An antibody approaching this site on coenzyme PQQ synthesis protein D (PqqD) from Anaeroplasma meets acidic side chains interspersed with oily ones, across helices, strands and loops. The chemical problem is to cover the oily surface without stranding polar groups away from water. All structures and outcomes here are computed, and no affinity is measured.

Target: MPLKDNFIFKEVQEEYMIVPLFNGNVNMSKVFNLNETGAFIIKKLKEKDDIEYVVDEMFKEYDADKELLRSDIKAFIEELKKRGFYE

Starting Fv: VH: QVQLQESGPGLVKPSQTLSLSCTVSGGSIIRLYLLWSWIRQYPGKGLEWIGYIYISDRTYYNPSLKSRITISQHTSENQFSLKLNSVTVADTAVYYCARVDHSDGENSGFDIWGQGTMVTVSS VL: QSVLTQPPSASGSPGQSVTISCTGTSSDIGQYSFVSWYQHHPGKAPKLIISENSKRPSGVPDRFSGSKSGNTASLTVSGLQAEDEAEYYCSSYAGSRAYVFGGGTKLTVL

This is the structural model for those sequences.
């Protein structure tokens, strides 16, 4: 399930956001603000669009069970689908 | 249904440390997108955000209070706590614990609150 | 001390509309920050009624609406009912991962 390219991921001074593109223009009214963990997921999905890869990478960084991480990562991907950023 | 409940002493003497706990029921505190927060309300005045903690003990504190605050998770009890050092009468307030859910964006507010606990700082 | 400025009081008659303002500096309320609003009845926990400037959580009546323009957010309560008599607080999540609150507005339903 591919991550789409209809957005820009921005990181400015520890603020993270997905900015949608519409006809080549940014849409600031529909910005999807992310916390540190959401930003981490996006960065890893851009490296490799594979849920288990993201789980393994998050497990190295966060003190949590892989089953919890997998569940939360899947929920985040569902949110991306709702917003039209993921197939 | 997730619920939050504050507990701790209602009276603290000046210069002591205020210690409060928040018990979370109906859900785990260990989630990627849940921030566990402390907020206080002065008598007859507005709300002040104290700080929050989330996964792997990551914390952010109100800069005006940062030097006196410690927020901790106690995962085996499904609780988080606030310690506020060197209290004065100015720290008298109702203290709330509250949750922020960032699973659908970092622009969410505090969606679940405890009932609050009154803390009086007095000799 | 509140960082965001709200009027200390507001009032309206049943069925009318009231708008409560919430103003900050550009770093507290700006293009990229998001405002939420809370209803607080005495003796109860605060309740989130608006998030993301204008989004109503599930279960919040559609007579509550929010907006943001420049450095000012607004909460509008239309079709006022007696139960709307409460304190209303705005909050903003802006840079540095900090939350700031307004001083609160006491809404009286006449």
């Amino acid at each position: 399930m591919p991550l789409k390219d209809n957005f820009i991921f921005k990181e400015v001074q520890e603020e993270y956001m997905i900015v949608p593109l519409f006809n080549g223009n940014v849409n600031m009214s529909k910005v999807f603000n992310l916390n540190e963990t959401g930003a981490f997921i996006i960065k890893k999905l851009k490296e490799k669009d594979d849920i288990e890869y993201v789980v393994d990478e998050m497990f190295k960084e966060y003190d949590a069970d892989k089953e919890l991480l997998r569940s939360d990562i899947k929920a985040f991907i569902e949110e991306l689908k709702k917003r039209g950023f993921y197939e | 249904q997730v619920q939050l409940q504050e507990s701790g002493p209602g009276l603290v003497k000046p210069s002591q440390t205020l210690s409060l706990s928040c018990t979370v029921s109906g859900g785990s505190i260990i989630r990627l997108y849940l921030l566990w927060s402390w907020i206080r309300q002065y008598p007859g005045k507005g709300l002040e955000w104290i700080g929050y903690i989330y996964i792997s003990d990551r914390t952010y504190y109100n800069p005006s209070l940062k030097s006196r605050i410690t927020i901790s998770q106690h995962t085996s009890e499904n609780q988080f706590s606030l310690k506020l050092n060197s209290v004065t009468v100015a720290d008298t307030a109702v203290y709330y614990c509250a949750r922020v859910d960032h699973s659908d964006g970092e622009n969410s507010g505090f969606d679940i609150w405890g009932q609050g606990t009154m803390v009086t700082v007095s000799s | 001390q509140s960082v965001l400025t709200q009027p200390p009081s507001a009032s309206g008659s049943p069925g009318q509309s009231v708008t409560i303002s919430c103003t900050g500096t550009s770093s507290d309320i700006g293009q990229y920050s998001f405002v939420s609003w809370y209803q607080h009845h005495p003796g109860k926990a605060p309740k989130l009624i608006i998030s993301e400037n204008s989004k109503r959580p599930s279960g919040v009546p559609d007579r509550f609406s929010g907006s943001k323009s420049g450095n000012t957010a607004s909460l509008t309560v239309s079709g006022l009912q007696a139960e709307d008599e409460a304190e209303y607080y705005c909050s903003s999540y802006a840079g540095s991962r900090a939350y700031v609150f307004g001083g609160g507005t006491k809404l009286t339903v006449l």

Antibody residues are marked heavy or light and numbered sequentially along each chain; all others belong to the target. Each round mutates the incumbent, the best design so far.

## Round 1

Problem: What do heavy Y60S and light A94V do to the starting design?

Solution: They are predicted to be harmless, and the incumbent stays. The old side chains only graze target E14 and E15, and their replacements make no lasting contact, so little seems at stake.

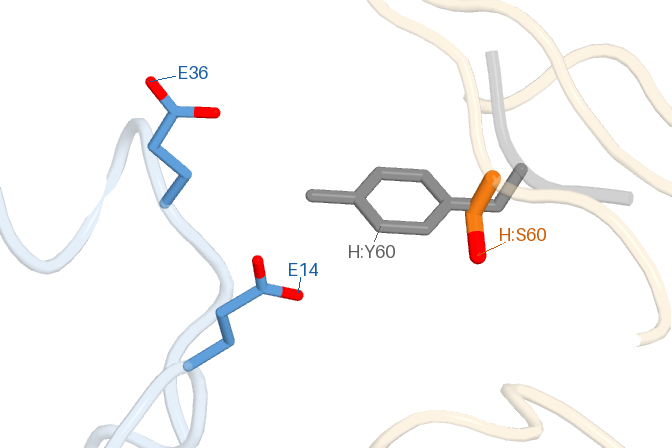
Heavy Y60S near target E14 and E36, with old side chains gray, new ones orange and target residues blue. Dashes in these pictures mark polar contacts in a single prediction; the discussion ignores those that don't recur across predictions.

## Round 2

Problem: How do heavy Y54M, heavy D104S and light Y93L fare?

Solution: They come out behind in the prediction. In the incumbent, heavy Y54 hydrogen-bonds to target E36, which methionine cannot mimic, and heavy D104 meets E79 and R83. The variant cannot be placed reliably, so the cause remains uncertain.

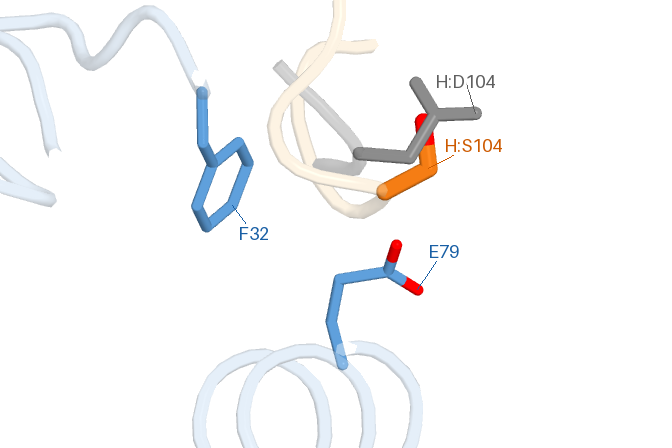
Heavy D104S with target F32 and E79.

## Round 3

Problem: What follows from heavy D104E and G105L in CDR-H3, plus light F34Y?

Solution: The prediction puts them ahead, and all three carry forward. Heavy G105 only skims the target, whereas leucine nestles against F76, E79, L80, R83 and F85, plausibly burying oily surface. Light Y34 adds a hydrogen bond to the backbone of V31, while heavy E104 sits near the like-charged E79. No mutation is isolated.

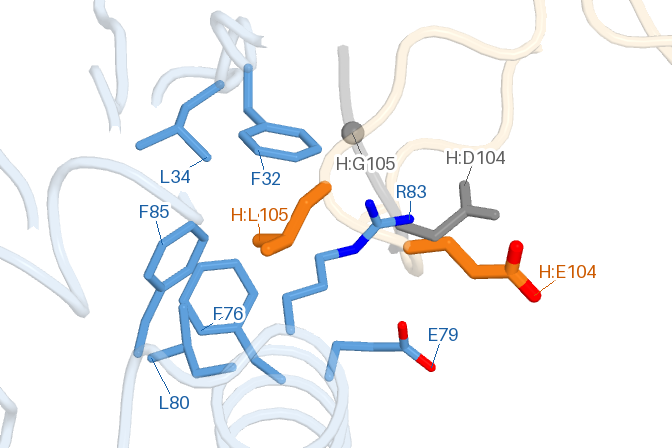
Heavy G105L and D104E with target F32, L34, F76, E79, L80, R83 and F85.

## Round 4

Problem: Can the interface accommodate heavy S56N, R58K and L105N?

Solution: This variant falls far behind in the prediction. Heavy N56 loses serine's hydrogen bond to the backbone of D63. Heavy R58 forms salt bridges with both E36 and E61, but lysine keeps only E36. Polar heavy N105 abandons the oily patch. Any of these losses could contribute.

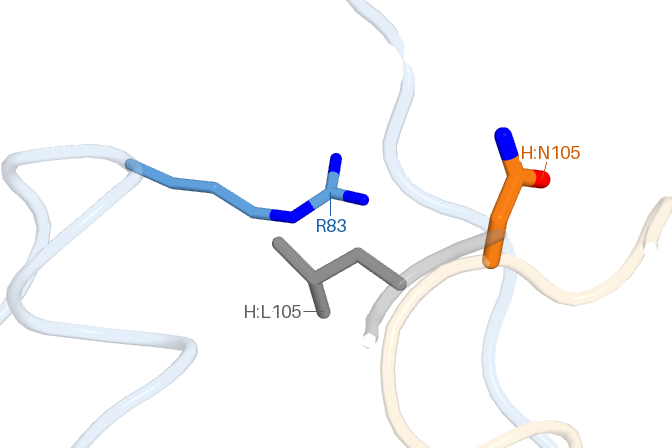
Heavy L105N with target R83, the old binder laid onto the new pose.

## Round 5

Problem: What happens with heavy R31N, I55V and R58F?

Solution: They are predicted to be very harmful. Both arginines form salt bridges, heavy R31 with D72 and heavy R58 with E36 and E61, which neutral replacements cannot supply. Heavy I55 rests against Y62. Lost charge is a plausible cause, but no trustworthy pose emerges to support it.

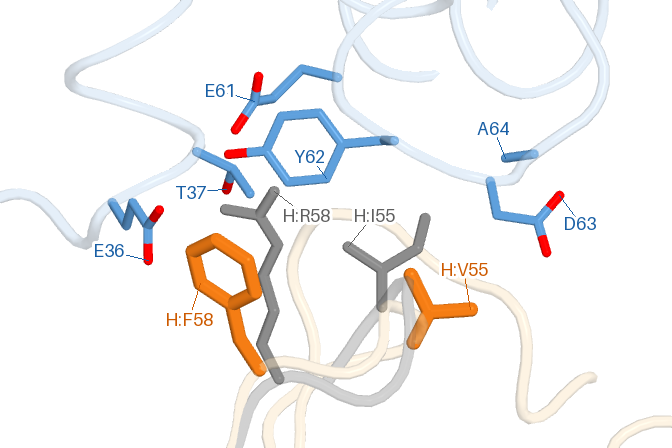
Heavy R58F and I55V laid onto the earlier pose, with target E36, T37, E61, Y62, D63 and A64.

## Round 6

Problem: What comes of replacing two tyrosines, through heavy Y33F and Y60N?

Solution: The pair comes out far ahead in the prediction and joins the incumbent. Heavy Y33 contacts only D72; without the hydroxyl, the ring also reaches T37, G38, I41 and F76. Heavy N60 makes no lasting contact, and round 1 tolerates losing that tyrosine, so phenylalanine is the likelier contributor.

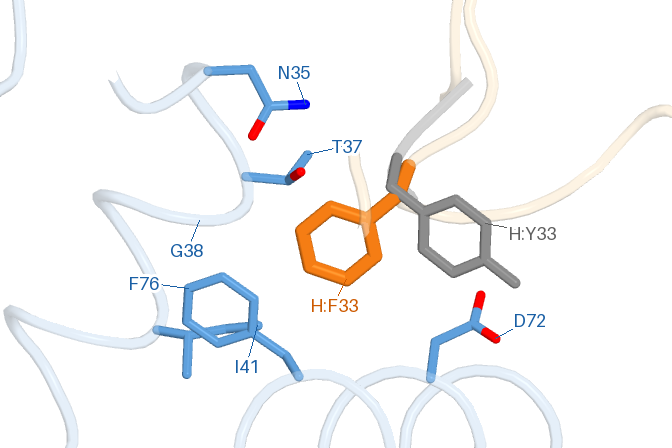
Heavy Y33F with target N35, T37, G38, I41, D72 and F76.

## Round 7

Problem: Where do heavy F33Y, heavy I55V and light S96A leave the design?

Solution: The prediction leaves it far behind. Heavy Y33 hydrogen-bonds to D72 but gives up the other contacts, suggesting that this partly oily niche prefers a plain ring. Heavy V55 still touches Y62, while light A96 loses a backbone hydrogen bond to E15, so the blame may be shared.

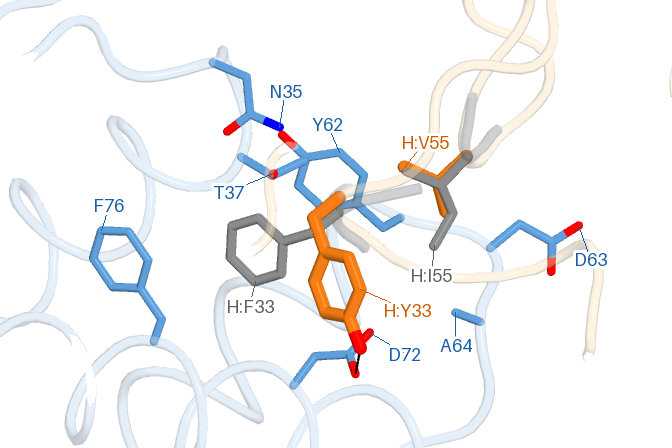
Heavy F33Y and I55V with target N35, T37, Y62, D63, A64, D72 and F76.

## Round 8

Problem: What does heavy L35E, in CDR-H1, do alone?

Solution: It is predicted to be helpful and is kept. Leucine has no lasting target contact and glutamate merely brushes target N35, so direct contacts explain little. The effect may be indirect: heavy L105 gains a backbone hydrogen bond with N33 and heavy I55 reaches A64, although some other contacts disappear.

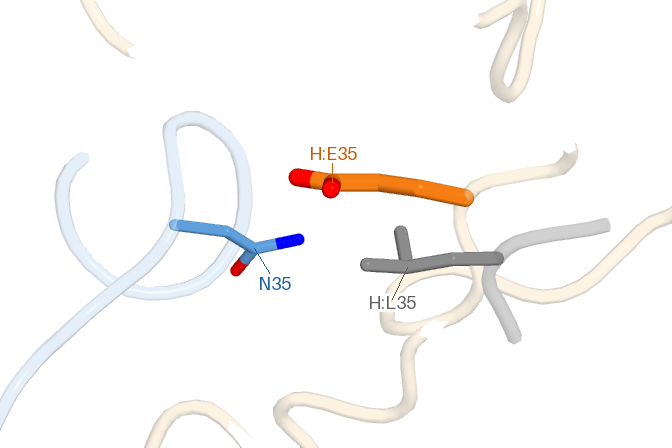
Heavy L35E with target N35.

## Round 9

Problem: How does the design take heavy I55L, R58N and E106L?

Solution: The predicted harm is large. Heavy L55 keeps Y62 and A64, but short, neutral heavy N58 loses both salt bridges. Heavy L106 also drops a backbone hydrogen bond with N33. With rounds 4 and 5, this suggests that arginine's reach and charge both matter.

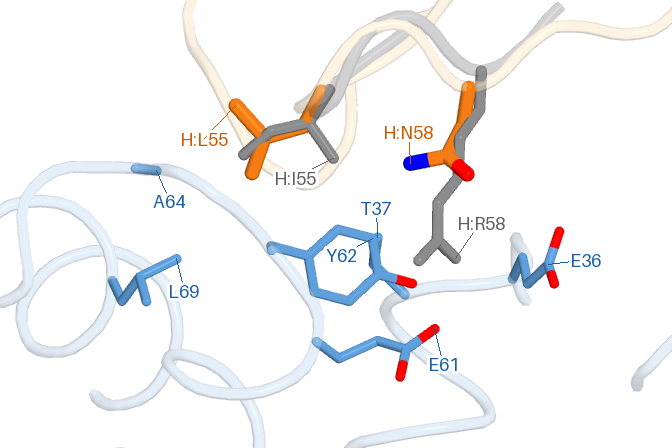
Heavy I55L and R58N with target E36, T37, E61, Y62, A64 and L69.

## Round 10

Problem: What about heavy L32I, heavy N107D and light S96D?

Solution: The incumbent stays ahead in the prediction. Heavy L32 lies against T37, M58, L69 and D72; isoleucine, branching nearer the backbone, misses L69. Neither aspartate finds a partner, and heavy L105 and E106 lose their backbone bonds with N33, offering another possible cause.

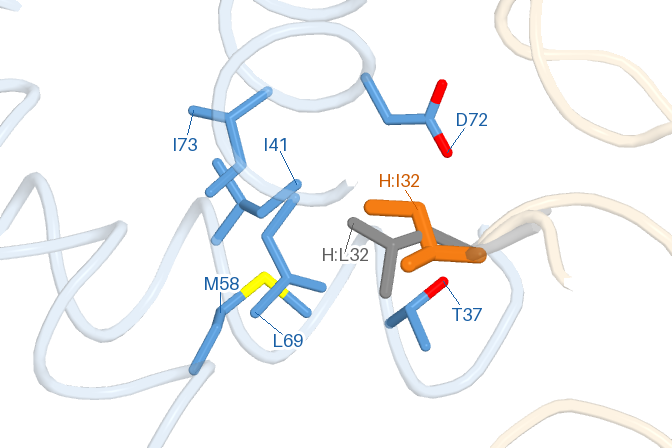
Heavy L32I with target T37, I41, M58, L69, D72 and I73.

## Round 11

Problem: Does light G95N, in CDR-L3, make a difference?

Solution: The prediction is about level, and glycine stays. Both residues hydrogen-bond to E15 through their backbone, which probably explains why the added side chain matters little.

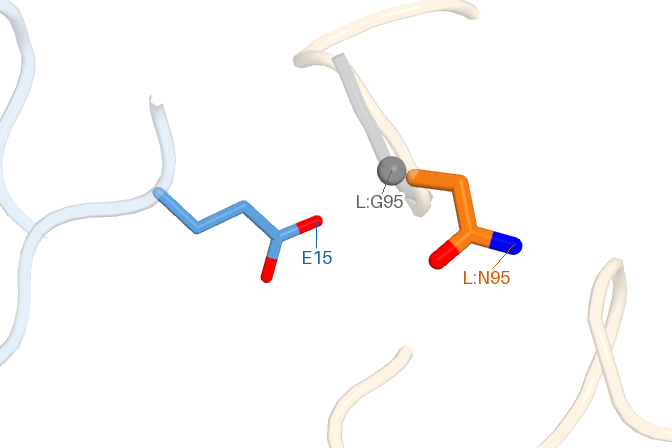
Light G95N with target E15.

## Round 12

Problem: How do heavy L32V, Y54W and E106H compare with the incumbent?

Solution: They are predicted to be harmful. Heavy V32, like isoleucine, misses L69. Heavy W54 spreads onto T37 and Y62 but forfeits the hydrogen bond to E36, and heavy H106 loses the backbone bond with N33. The broader ring apparently cannot offset the losses.

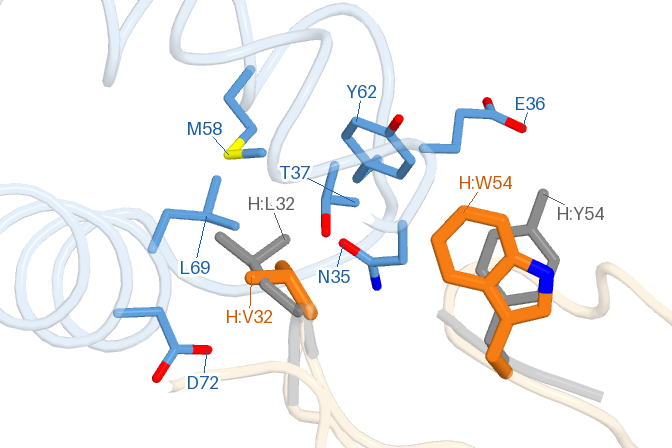
Heavy L32V and Y54W with target N35, E36, T37, M58, Y62, L69 and D72.

## Round 13

Problem: What is the effect of heavy L32F, heavy I55T and light Y34F?

Solution: The variant trails far behind in the prediction. Heavy F32 reaches Y62, A64 and L68 but leaves M58, hinting that shape matters more than bulk. Heavy T55 loses A64, and heavy S56 loses its bond to D63. Light F34 adds contacts with E15 and V31. Their separate effects are unknown.

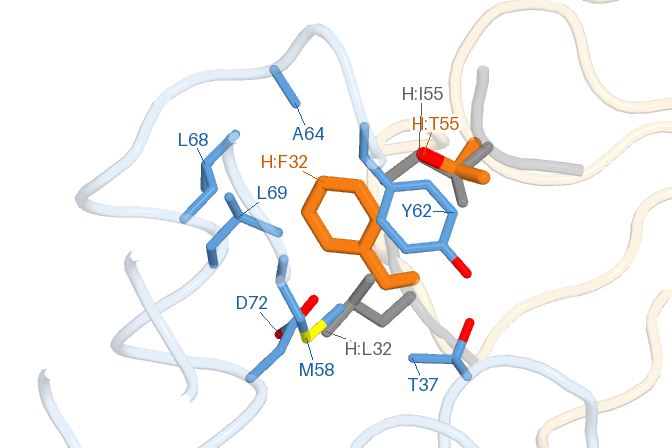
Heavy L32F and I55T with target T37, M58, Y62, A64, L68, L69 and D72.

## Round 14

Problem: What do heavy L105W, light G95V and light R97D bring?

Solution: They come out behind in the prediction. Tryptophan touches more of the target, adding I18, L34 and F85, but loses leucine's backbone bond with N33. Light V95 loses its bond to E15, and light D97 puts negative charge beside E14, where arginine lay. Tryptophan itself may not be at fault.

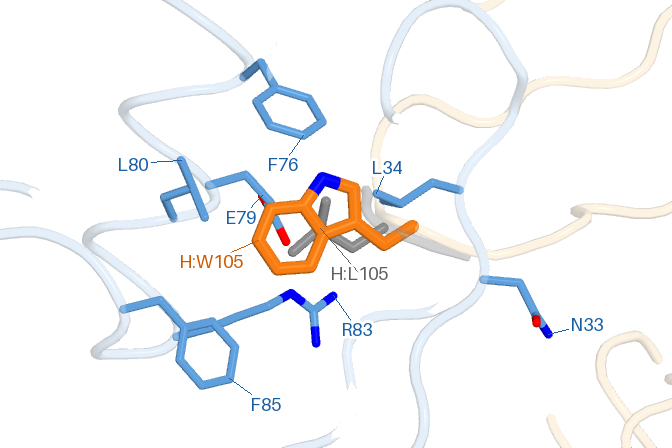
Heavy L105W with target N33, L34, F76, E79, L80, R83 and F85.

## Round 15

Problem: How does light S96T fare alone?

Solution: It is predicted to be harmless but is not adopted. Serine and threonine both just graze Q13 and E14, so the extra methyl group seemingly has little to do.

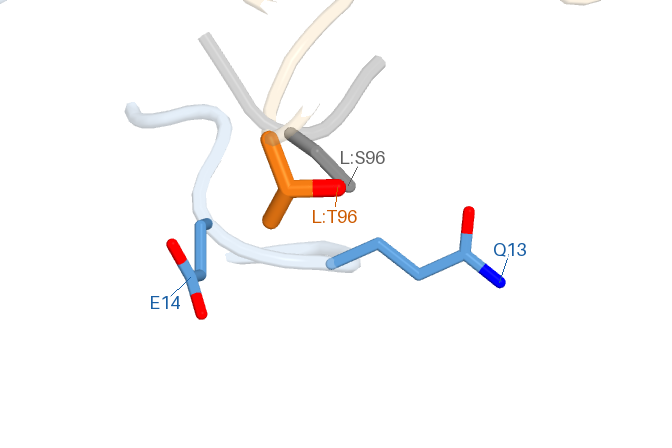
Light S96T with target Q13 and E14.

## Round 16

Problem: What results from heavy I30V and Y54L?

Solution: The prediction places them far behind. Heavy V30 settles against L68, which isoleucine only brushes. Heavy L54 still touches E36 but cannot hydrogen-bond to it, and antibody bonds to N35 and D63 also vanish. The missing hydroxyl is a reasonable suspect, though never tested alone.

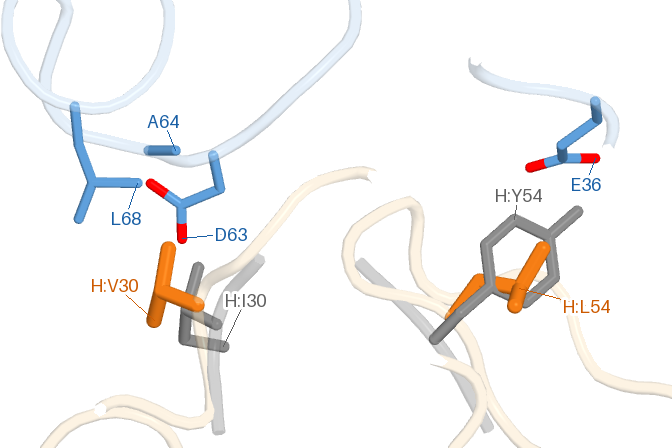
Heavy I30V and Y54L with target E36, D63, A64 and L68.

## What the predictions favor

The best design is the round 8 incumbent, predicted to be far ahead of the start, with a confidently modelled interface. It carries heavy Y33F, L35E, Y60N, D104E and G105L, plus light F34Y.

Final Fv: VH: QVQLQESGPGLVKPSQTLSLSCTVSGGSIIRLFLEWSWIRQYPGKGLEWIGYIYISDRTNYNPSLKSRITISQHTSENQFSLKLNSVTVADTAVYYCARVDHSELENSGFDIWGQGTMVTVSS VL: QSVLTQPPSASGSPGQSVTISCTGTSSDIGQYSYVSWYQHHPGKAPKLIISENSKRPSGVPDRFSGSKSGNTASLTVSGLQAEDEAEYYCSSYAGSRAYVFGGGTKLTVL

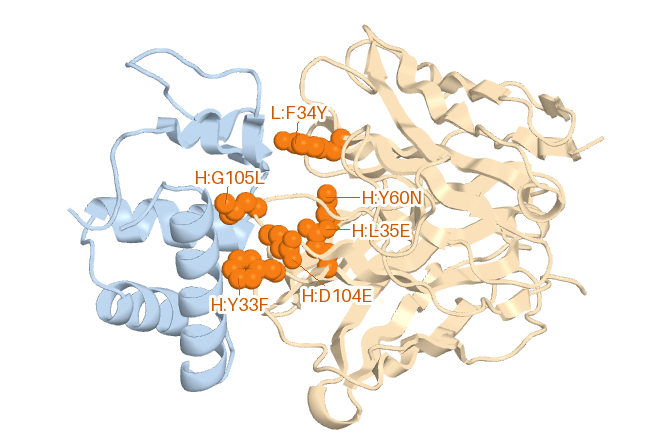
The final complex, with target pale blue, binder pale orange and changed side chains as orange spheres.

The predictions favor well-fitted nonpolar side chains at three places: heavy L32 against M58 and L69, heavy F33 against I41 and F76, and heavy L105 against F32, F76 and L80. Heavy I55 covers Y62 and A64.

Around these, they favor partners for the target's acids: heavy R58 for E36 and E61, heavy R31 for D72, and the hydroxyl of heavy Y54 for E36. Heavy S56 and CDR-H3 add hydrogen bonds to D63 and N33. Heavy E35 is favored too, perhaps indirectly, while heavy position 60 and light positions 94 to 96 tolerate some substitutions.

The changes to avoid, mostly inferred from combined mutations, are polar groups at heavy 33 or 105, reshaping heavy L32, replacing either arginine or heavy Y54, and placing an acid beside target E14.